# A nanobody interface with a 2'-5' RNA ligase

The starting design is a 122-residue nanobody that rests against a helix, a strand and the C-terminal tail of its target, a 2'-5' RNA ligase from Comamonadaceae.

Target sequence: MSQLHDLYYFLFPTPLAAETAKRLLQRLQGPCGAGRGEPMSLDRLHITLHYLGRFLNSIPREVIDLALAAGSAMDYEPFGVRLDVLQSRGGFEKGTFGTVELAPQAGAARELRGFQHALGNTMRRMGFAETQIRSHFHPHMTLHYKHERIDPMVVAPVAWTVTQFALVDSLYGLSRHDVLARWSLQARQQAFLDW

Starting nanobody: QVQLVESGGGLVQAGGSLRLSCAASGLIFIINALGWFRQAPGKEREFVAAIGVNGGTYYADSVKGRFTISRDNSKNTQYLQMNSLKPEDTAVYYCAAKSKVDLPDGGPRTYWGQGTQVTVSS

Predicted complex (target, then binder):
Amino acid sequence: MSQLHDLYYFLFPTPLAAETAKRLLQRLQGPCGAGRGEPMSLDRLHITLHYLGRFLNSIPREVIDLALAAGSAMDYEPFGVRLDVLQSRGGFEKGTFGTVELAPQAGAARELRGFQHALGNTMRRMGFAETQIRSHFHPHMTLHYKHERIDPMVVAPVAWTVTQFALVDSLYGLSRHDVLARWSLQARQQAFLDW
Amino acid sequence: QVQLVESGGGLVQAGGSLRLSCAASGLIFIINALGWFRQAPGKEREFVAAIGVNGGTYYADSVKGRFTISRDNSKNTQYLQMNSLKPEDTAVYYCAAKSKVDLPDGGPRTYWGQGTQVTVSS
């Protein structure tokens, strides 16, 4: 029938960082969330940089090409990410459920925010609408949907060096992310090192 | 996704010159370097020259000082100017392009043309 496609730019944790997040997920699946919550599977953990839109049945080729061009215009060195605040978002009325996420402490996300902003600038240059460019960025990695509210707490950090970002087709209702493209962030090495 | 077409090969006397051209089409914005390789009969393909998107150039020792790689971004074309040609430069010359993006459902990390023959007679 109909298939909805949500197009994103994502960052993915390294395998080691994902293992650390796995321990936190196991704690969140305790009695308070049992049988009603939706934990994020490890292979779907990510930080969303930008949401480019929702498309019915297929993503137009021209949109994919513009997203490839925008991503390919990035010239950015690898940078560190550290997520060590566990907190709820949404569902703030008593008795309602929201998401549980990892986020950085205030001020710790300067390079990630700079990267996300730079990517938005290339998207704007390629002609993406301002509604497709996230101007108010809240960096986070969702661990659980439909979880009871928790108080914010500092936890063992989930941290890695960002060396890649990806263009991802998220197939609504199928719990499936198709990676359409990956870009490597390079140290200042010459482009000719590996033919 | 990226297509490369070489031209300009042919037969030339030792000491002569040729200019090879390579026209690129398709998703050219994914390319971070352009280059030339060559393959003589019975030998493995070897690096000749490369030019990066930043304009940096690199040459194999055997051609340095004799060959010059350049590009014209307005025409999506790169050139290899070959001077002081020697019989040992005889080979099929291949245009190459290196992608800055990994496309898991398509496209190689390196794109190759079909080659153009250069023959240098003594």

Residues are numbered sequentially along each chain, without an antibody numbering scheme. Every structure and effect described here comes from computational prediction, and none is measured.

In CDR1, the binder's F29 lies against the target's helical L68 and A69. CDR3 residues V101 to P104 follow the target strand from L180 to W183, with a backbone hydrogen bond between binder D102 and target R182. In the target's tail, F192 meets the binder's A50 and Y58, while W195 sits among its A33, F37, A96, K98 and T110. K98 also forms a salt bridge and a hydrogen bond with target D194.

Each candidate carries changes to the nanobody and is compared with the running best, initially the starting design.

## Around the target's tail

Binding-wise, the Y58→N candidate is predicted to be unchanged. The CDR2 tyrosine lies against target F192, and asparagine removes that aromatic surface. The candidate has no reliable pose, so its contacts cannot explain the result. Y58 stays.

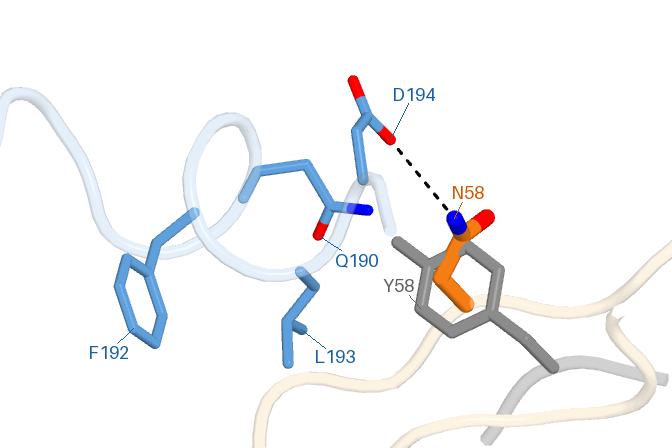
Y58→N near target F192 and L193, with the old side chain in gray, the new one in orange and target residues in blue. Here and below, any dashes link polar atoms that lie close in one sampled model; the description keeps to bonds found in a majority of the models.

With A50→V in CDR2, predicted affinity for the target holds steady. Alanine touches target F192 alone, whereas valine also reaches W195, and binder Y58 picks up target L193. There appears to be room for a larger nonpolar group but little reward for it, and A50 is kept.

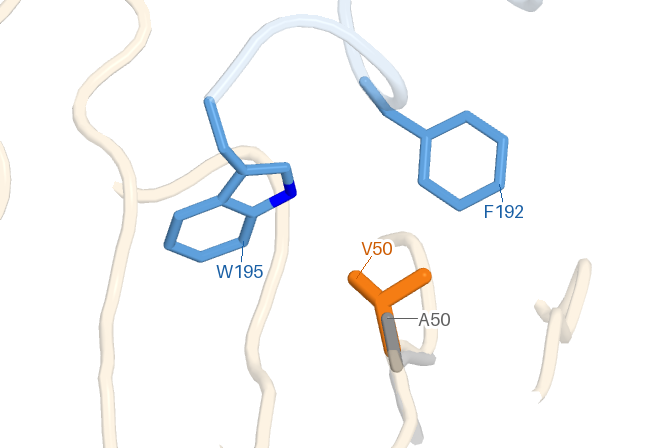
A50→V beside target F192 and W195.

When A96→Y, K98→Y and D105→H are set together against the running best, modelled binding is inferior. A96 and K98 both flank target W195, and K98 engages D194, while D105 has no steady partner. Two bulky rings might crowd the tryptophan, and tyrosine cannot form the salt bridge. Without a dependable pose or separate tests, however, no single change can be blamed. All three are dropped.

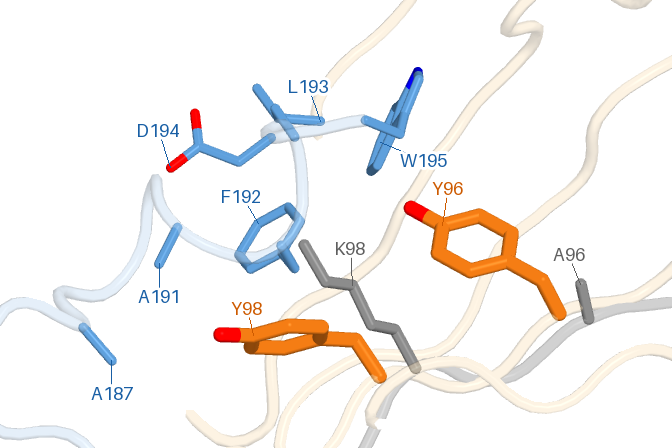
K98→Y and A96→Y near target F192, D194 and W195.

## Along the target's strand

L103→D represents a predicted regression from the running best. Leucine covers the methyl group of target A181, and a carboxylate would be costly to bury against such a nonpolar surface. That reading is an inference, since the candidate cannot be placed with confidence. L103 remains.

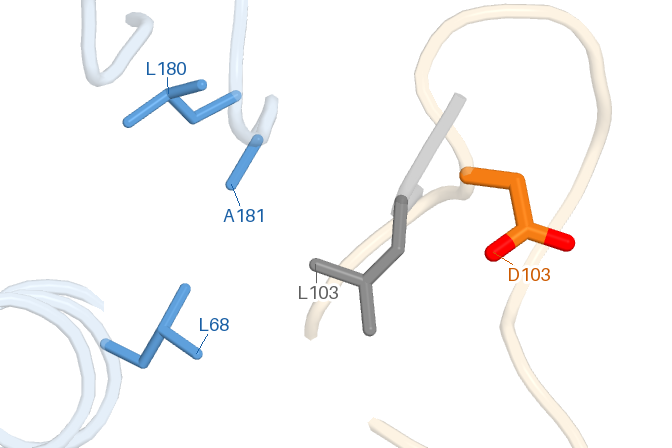
L103→D near target L68, L180 and A181.

Computed binding strength for D102→H seems level with the running best. Histidine gives up the aspartate's packing against target R182 but preserves the hydrogen bond between the two backbones. That bond needs no particular side chain, which may explain the tolerance. The change is not adopted.

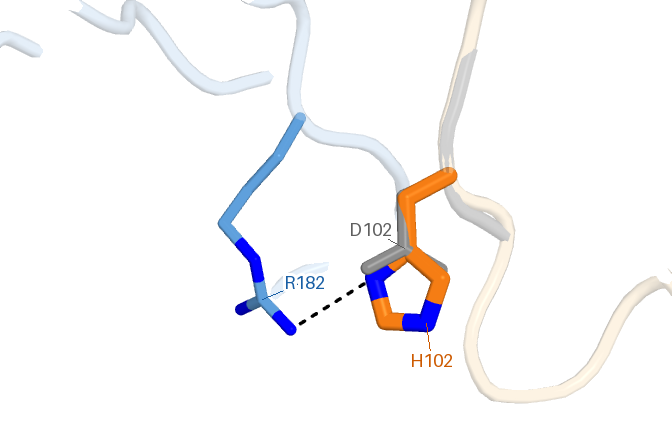
D102→H opposite target R182.

## CDR1 between helix and tail

For F29→L, predicted binding is unchanged. Phenylalanine rests on target L68 and A69, and leucine on A69 and M126. Meanwhile, the binder's I30 and L103 take up contact with L68, and its L27 meets target D65. Neighbouring side chains seem able to share the work of covering the helix. F29 stays.

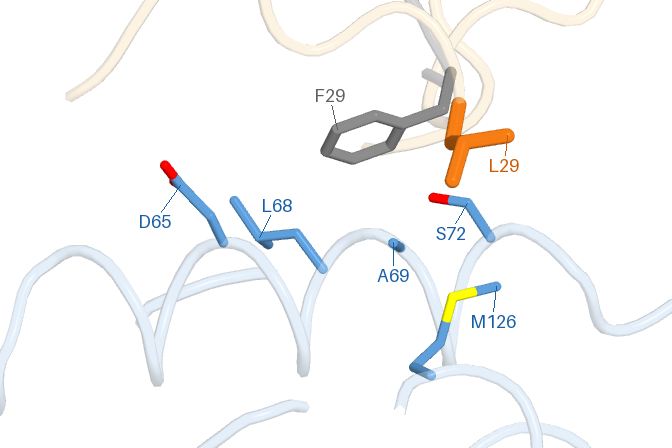
F29→L near target L68, A69 and M126.

When the binder is modified through L34→W, its predicted affinity rises greatly. Leucine and tryptophan alike only graze target W195, so direct contacts do not explain the gain. The larger ring may alter how the nanobody supports its loops, although this is conjecture. The candidate becomes the running best.

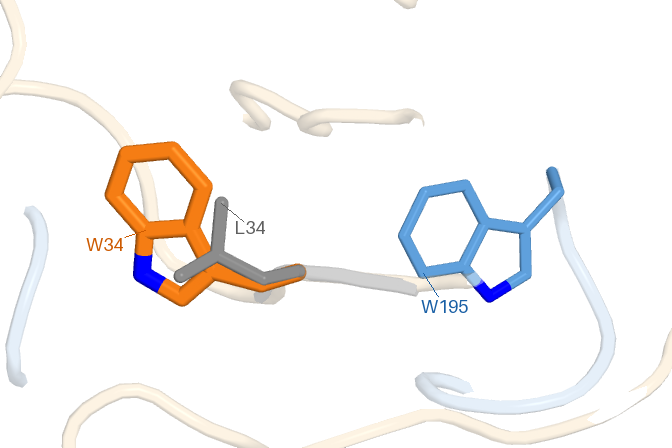
L34→W near target W195, with the old binder laid onto the new pose.

## CDR3 between strand and helix

Set against this running best, the D102→T candidate is predicted to be superior. The backbone hydrogen bond to target R182 persists, while the aspartate's packing against that residue is lost. Histidine did much the same without benefit, so removing the negative charge is unlikely to be the whole explanation. Threonine branches close to the backbone and favors extended conformations, which may steady the pairing with the target strand. T102 is carried forward.

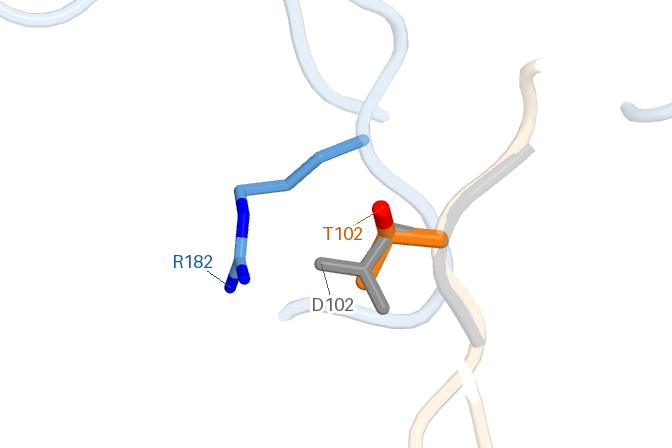
D102→T opposite target R182.

Together, T102→D, L103→M and P104→N amount to a regression in computed binding. D102 keeps the backbone bond to target R182, and position 103 shifts from target A181 to L68. Where proline only brushes the strand, asparagine forms hydrogen bonds with R182 and the backbone of V179.

Across the site, binder I30 leaves target L68, and binder V53 and N54 lose their contacts with target A73. Undoing the threonine change probably contributes to the decline, but the other two changes cannot be judged separately. The set is discarded.

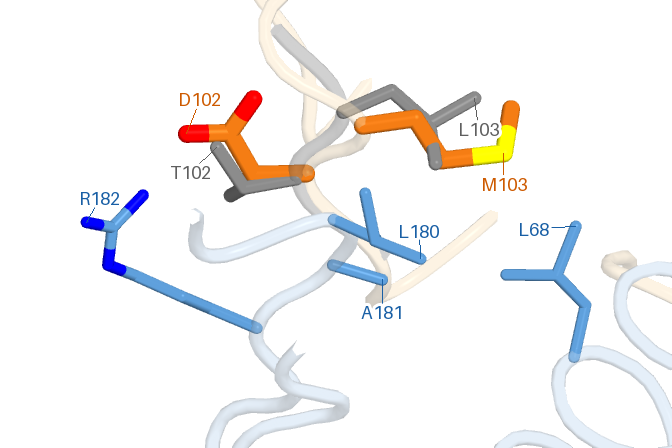
T102→D and L103→M near target L68, A181 and R182.

With N32→S, S99→T and K100→N, predicted binding strength seems higher than for the running best. Position 32 loses a marginal contact with target S72, and position 99 has no steady partner before or after. K100 bonds to the backbone of target M74, whereas the shorter N100 settles against S72 and forms hydrogen bonds with both its side chain and its backbone.

CDR1 also rearranges on the helix. Binder F29 leaves target D65 and L68, L27 reaches D65, I30 moves from L68 to A69, and I31 takes over L68. The fit of the asparagine amide to S72 is a plausible source of the gain, but credit belongs to the group, and all three changes are carried forward.

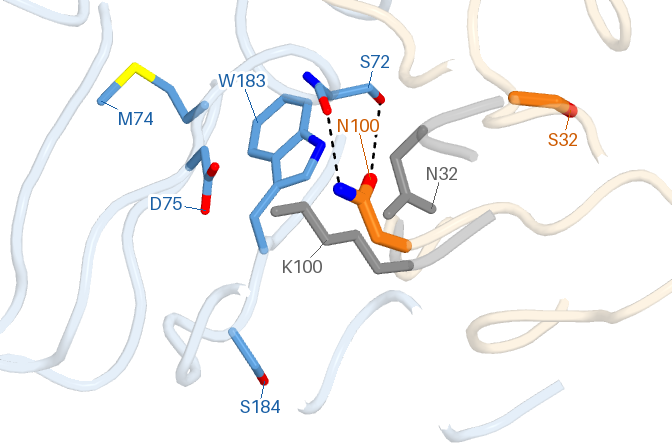
K100→N and N32→S near target S72 and M74.

Binding of the V101→M candidate is predicted to be impaired. Valine touches target W183, and methionine extends to L68 and A181 as well. The added contacts do not account for the loss, though a long, flexible side chain may be costly to order where a compact one already fits. V101 is retained.

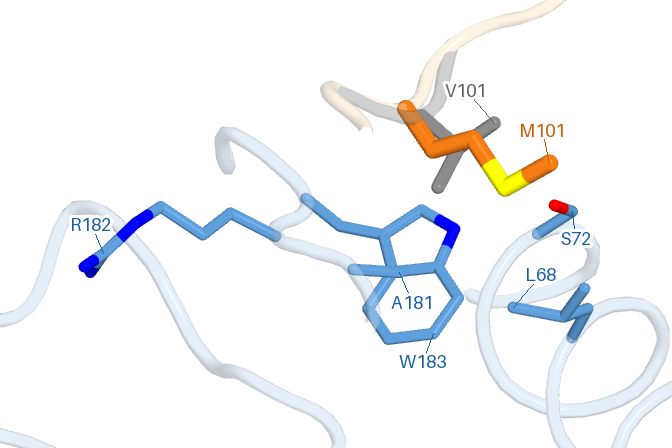
V101→M among target L68, A181 and W183.

## CDR1 and CDR2 across the site

With I30→W, modelled affinity falls. Isoleucine lies on target D65 and A69, and tryptophan on D65 and L68. Binder T110 gains contact with target W195, but binder L27, I31 and V53 lose their hold on D65, L68 and S72, respectively. The indole seems to displace neighbours that fit the helix well, and I30 stays.

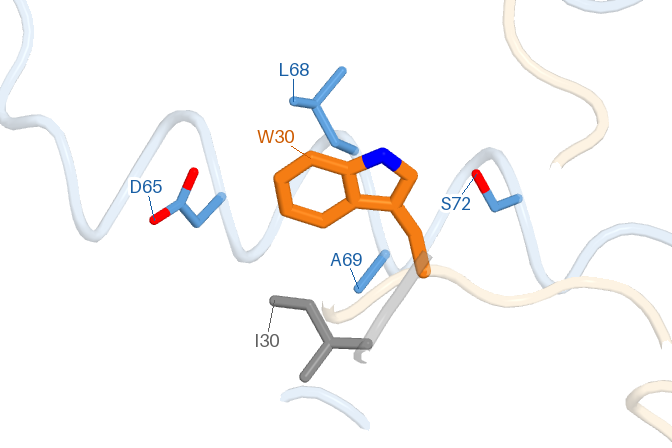
I30→W beside target D65, L68 and A69.

Compared with the running best, G35→A is indistinguishable in predicted binding. The added methyl group turns a glancing contact with target W195 into a closer one. It may add little because several binder residues already surround that ring. G35 is kept.

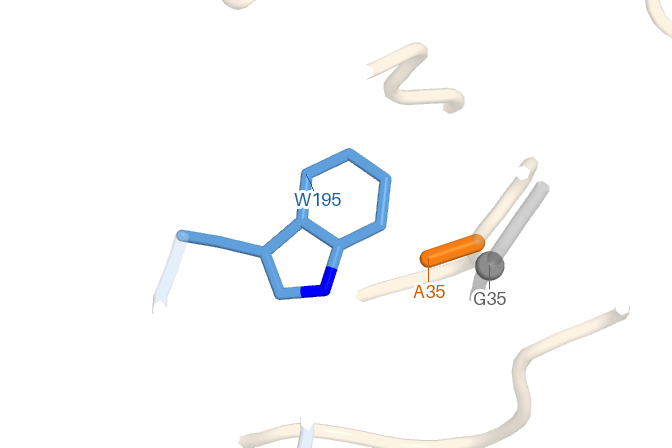
G35→A beside target W195.

The combination of I31→Q, V53→I and L103→I marks a large predicted regression. In the running best, I31 covers target L68, V53 covers S72 and A73, and L103 spans L68 and A181. The candidate thus makes one partner of L68 polar and reshapes another, which could disrupt a shared nonpolar patch. No trustworthy pose is available to check this, and the individual effects are unresolved. None of the changes is kept.

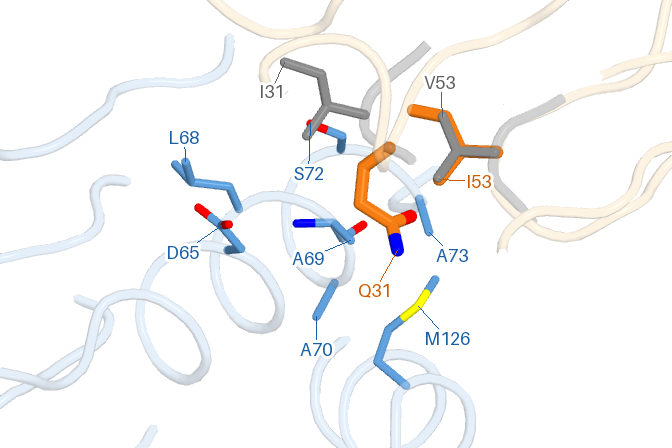
I31→Q and V53→I near target L68, S72 and A73, with the candidate laid onto the earlier design's pose.

For I31→L, A50→I and V53→F, expected binding strength is lower than for the running best. L31 leaves target L68 and only skims S72, I50 adds W195 to its contact with F192, and F53 trades S72 for M126 while keeping A73.

Binder F29 returns to target D65 and L68, I30 shifts from A69 to L68, and L27 loses D65. N100 also loses its bond to the S72 backbone. All three replacements are nonpolar, suggesting that shape matters as well as hydrophobicity, though no one change is isolated. The running best stands.

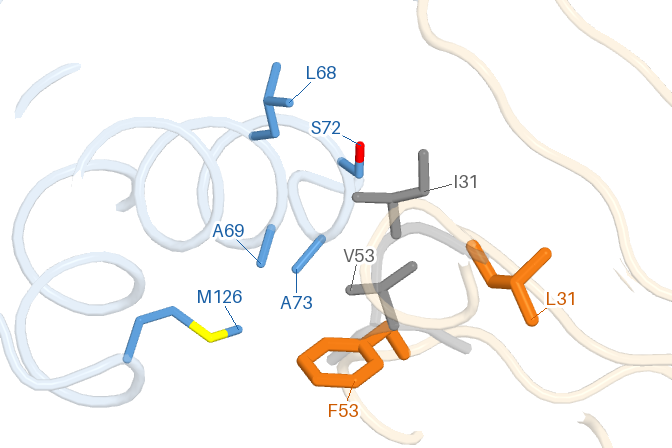
V53→F and I31→L near target L68, S72, A73 and M126.

Binding-wise, the L27→R candidate is predicted to be severely impaired. Leucine rests against target D65, which might seem to invite a positive charge, but the arginine lies close to target R61 instead. Repulsion between the two is a likely cause. Binder I31 and V53 also lose target L68 and S72, and new contacts from I30 to S72 and T110 to W195 apparently do not compensate. L27 is retained.

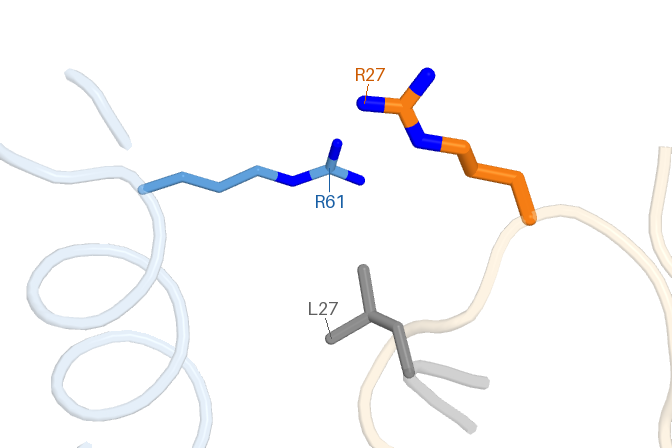
L27→R near target R61, with the old binder laid onto the new pose.

When Y58→E is introduced, computed affinity holds steady. Glutamate makes only slight contact with target F192, where tyrosine lies firmly against it. Together with the asparagine result, this suggests that the aromatic contact is dispensable. Y58 stays.

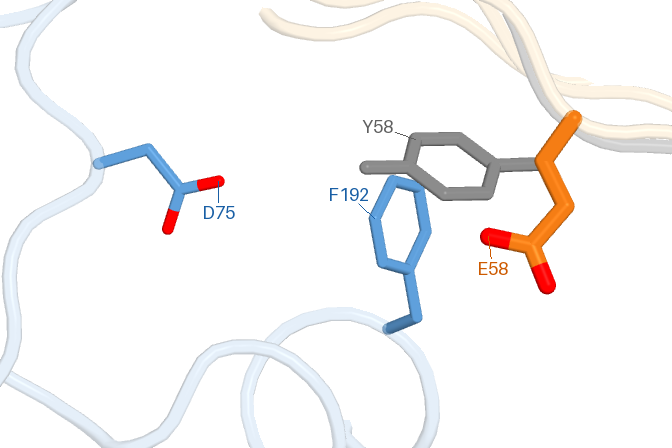
Y58→E near target D75 and F192.

## The interface as a whole

The best design overall carries N32→S, L34→W, S99→T, K100→N and D102→T. It has a confidently modelled interface and is predicted to bind far better than the starting design.

Final nanobody: QVQLVESGGGLVQAGGSLRLSCAASGLIFIISAWGWFRQAPGKEREFVAAIGVNGGTYYADSVKGRFTISRDNSKNTQYLQMNSLKPEDTAVYYCAAKTNVTLPDGGPRTYWGQGTQVTVSS

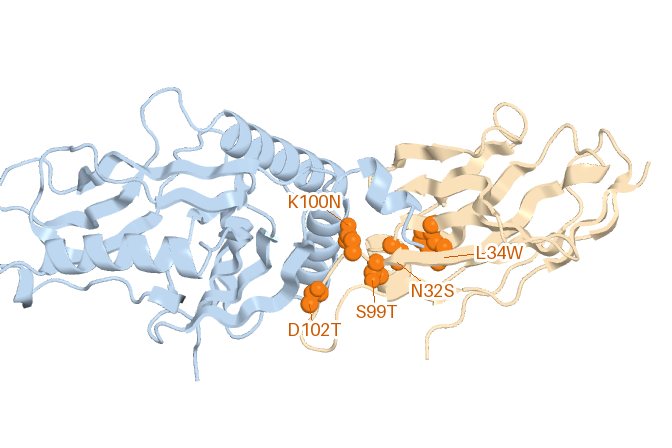
The final complex, with the target in pale blue, the binder in pale orange and side chains that differ from the start as orange spheres.

On the target helix, the predictions favor a close fit of aliphatic side chains, with binder L27 and I30 at target D65 and A69, I31 at L68, and V53 at S72 and A73. The small amide of N100 supplies hydrogen bonds to target S72, although its benefit is seen only alongside S32 and T99.

Along the strand, they favor compact V101 against target W183, T102 pairing with the backbone of R182, and nonpolar L103 bridging A181 and L68. In the tail, target W195 is held by binder F37, A96 and K98, and K98 also bonds to the backbone of D194. Tryptophan is strongly preferred to leucine at binder position 34 despite minimal direct contact, whereas positions 29, 35, 50 and 58 tolerate the single changes tried.

The predictions argue against a positive charge at binder position 27, a negative charge at 103, and larger side chains at 30 or 101. They also disfavor the combination that puts tyrosines at 96 and 98. Extra contacts alone are a poor guide on this target, particularly when they come at the expense of the fit along the helix.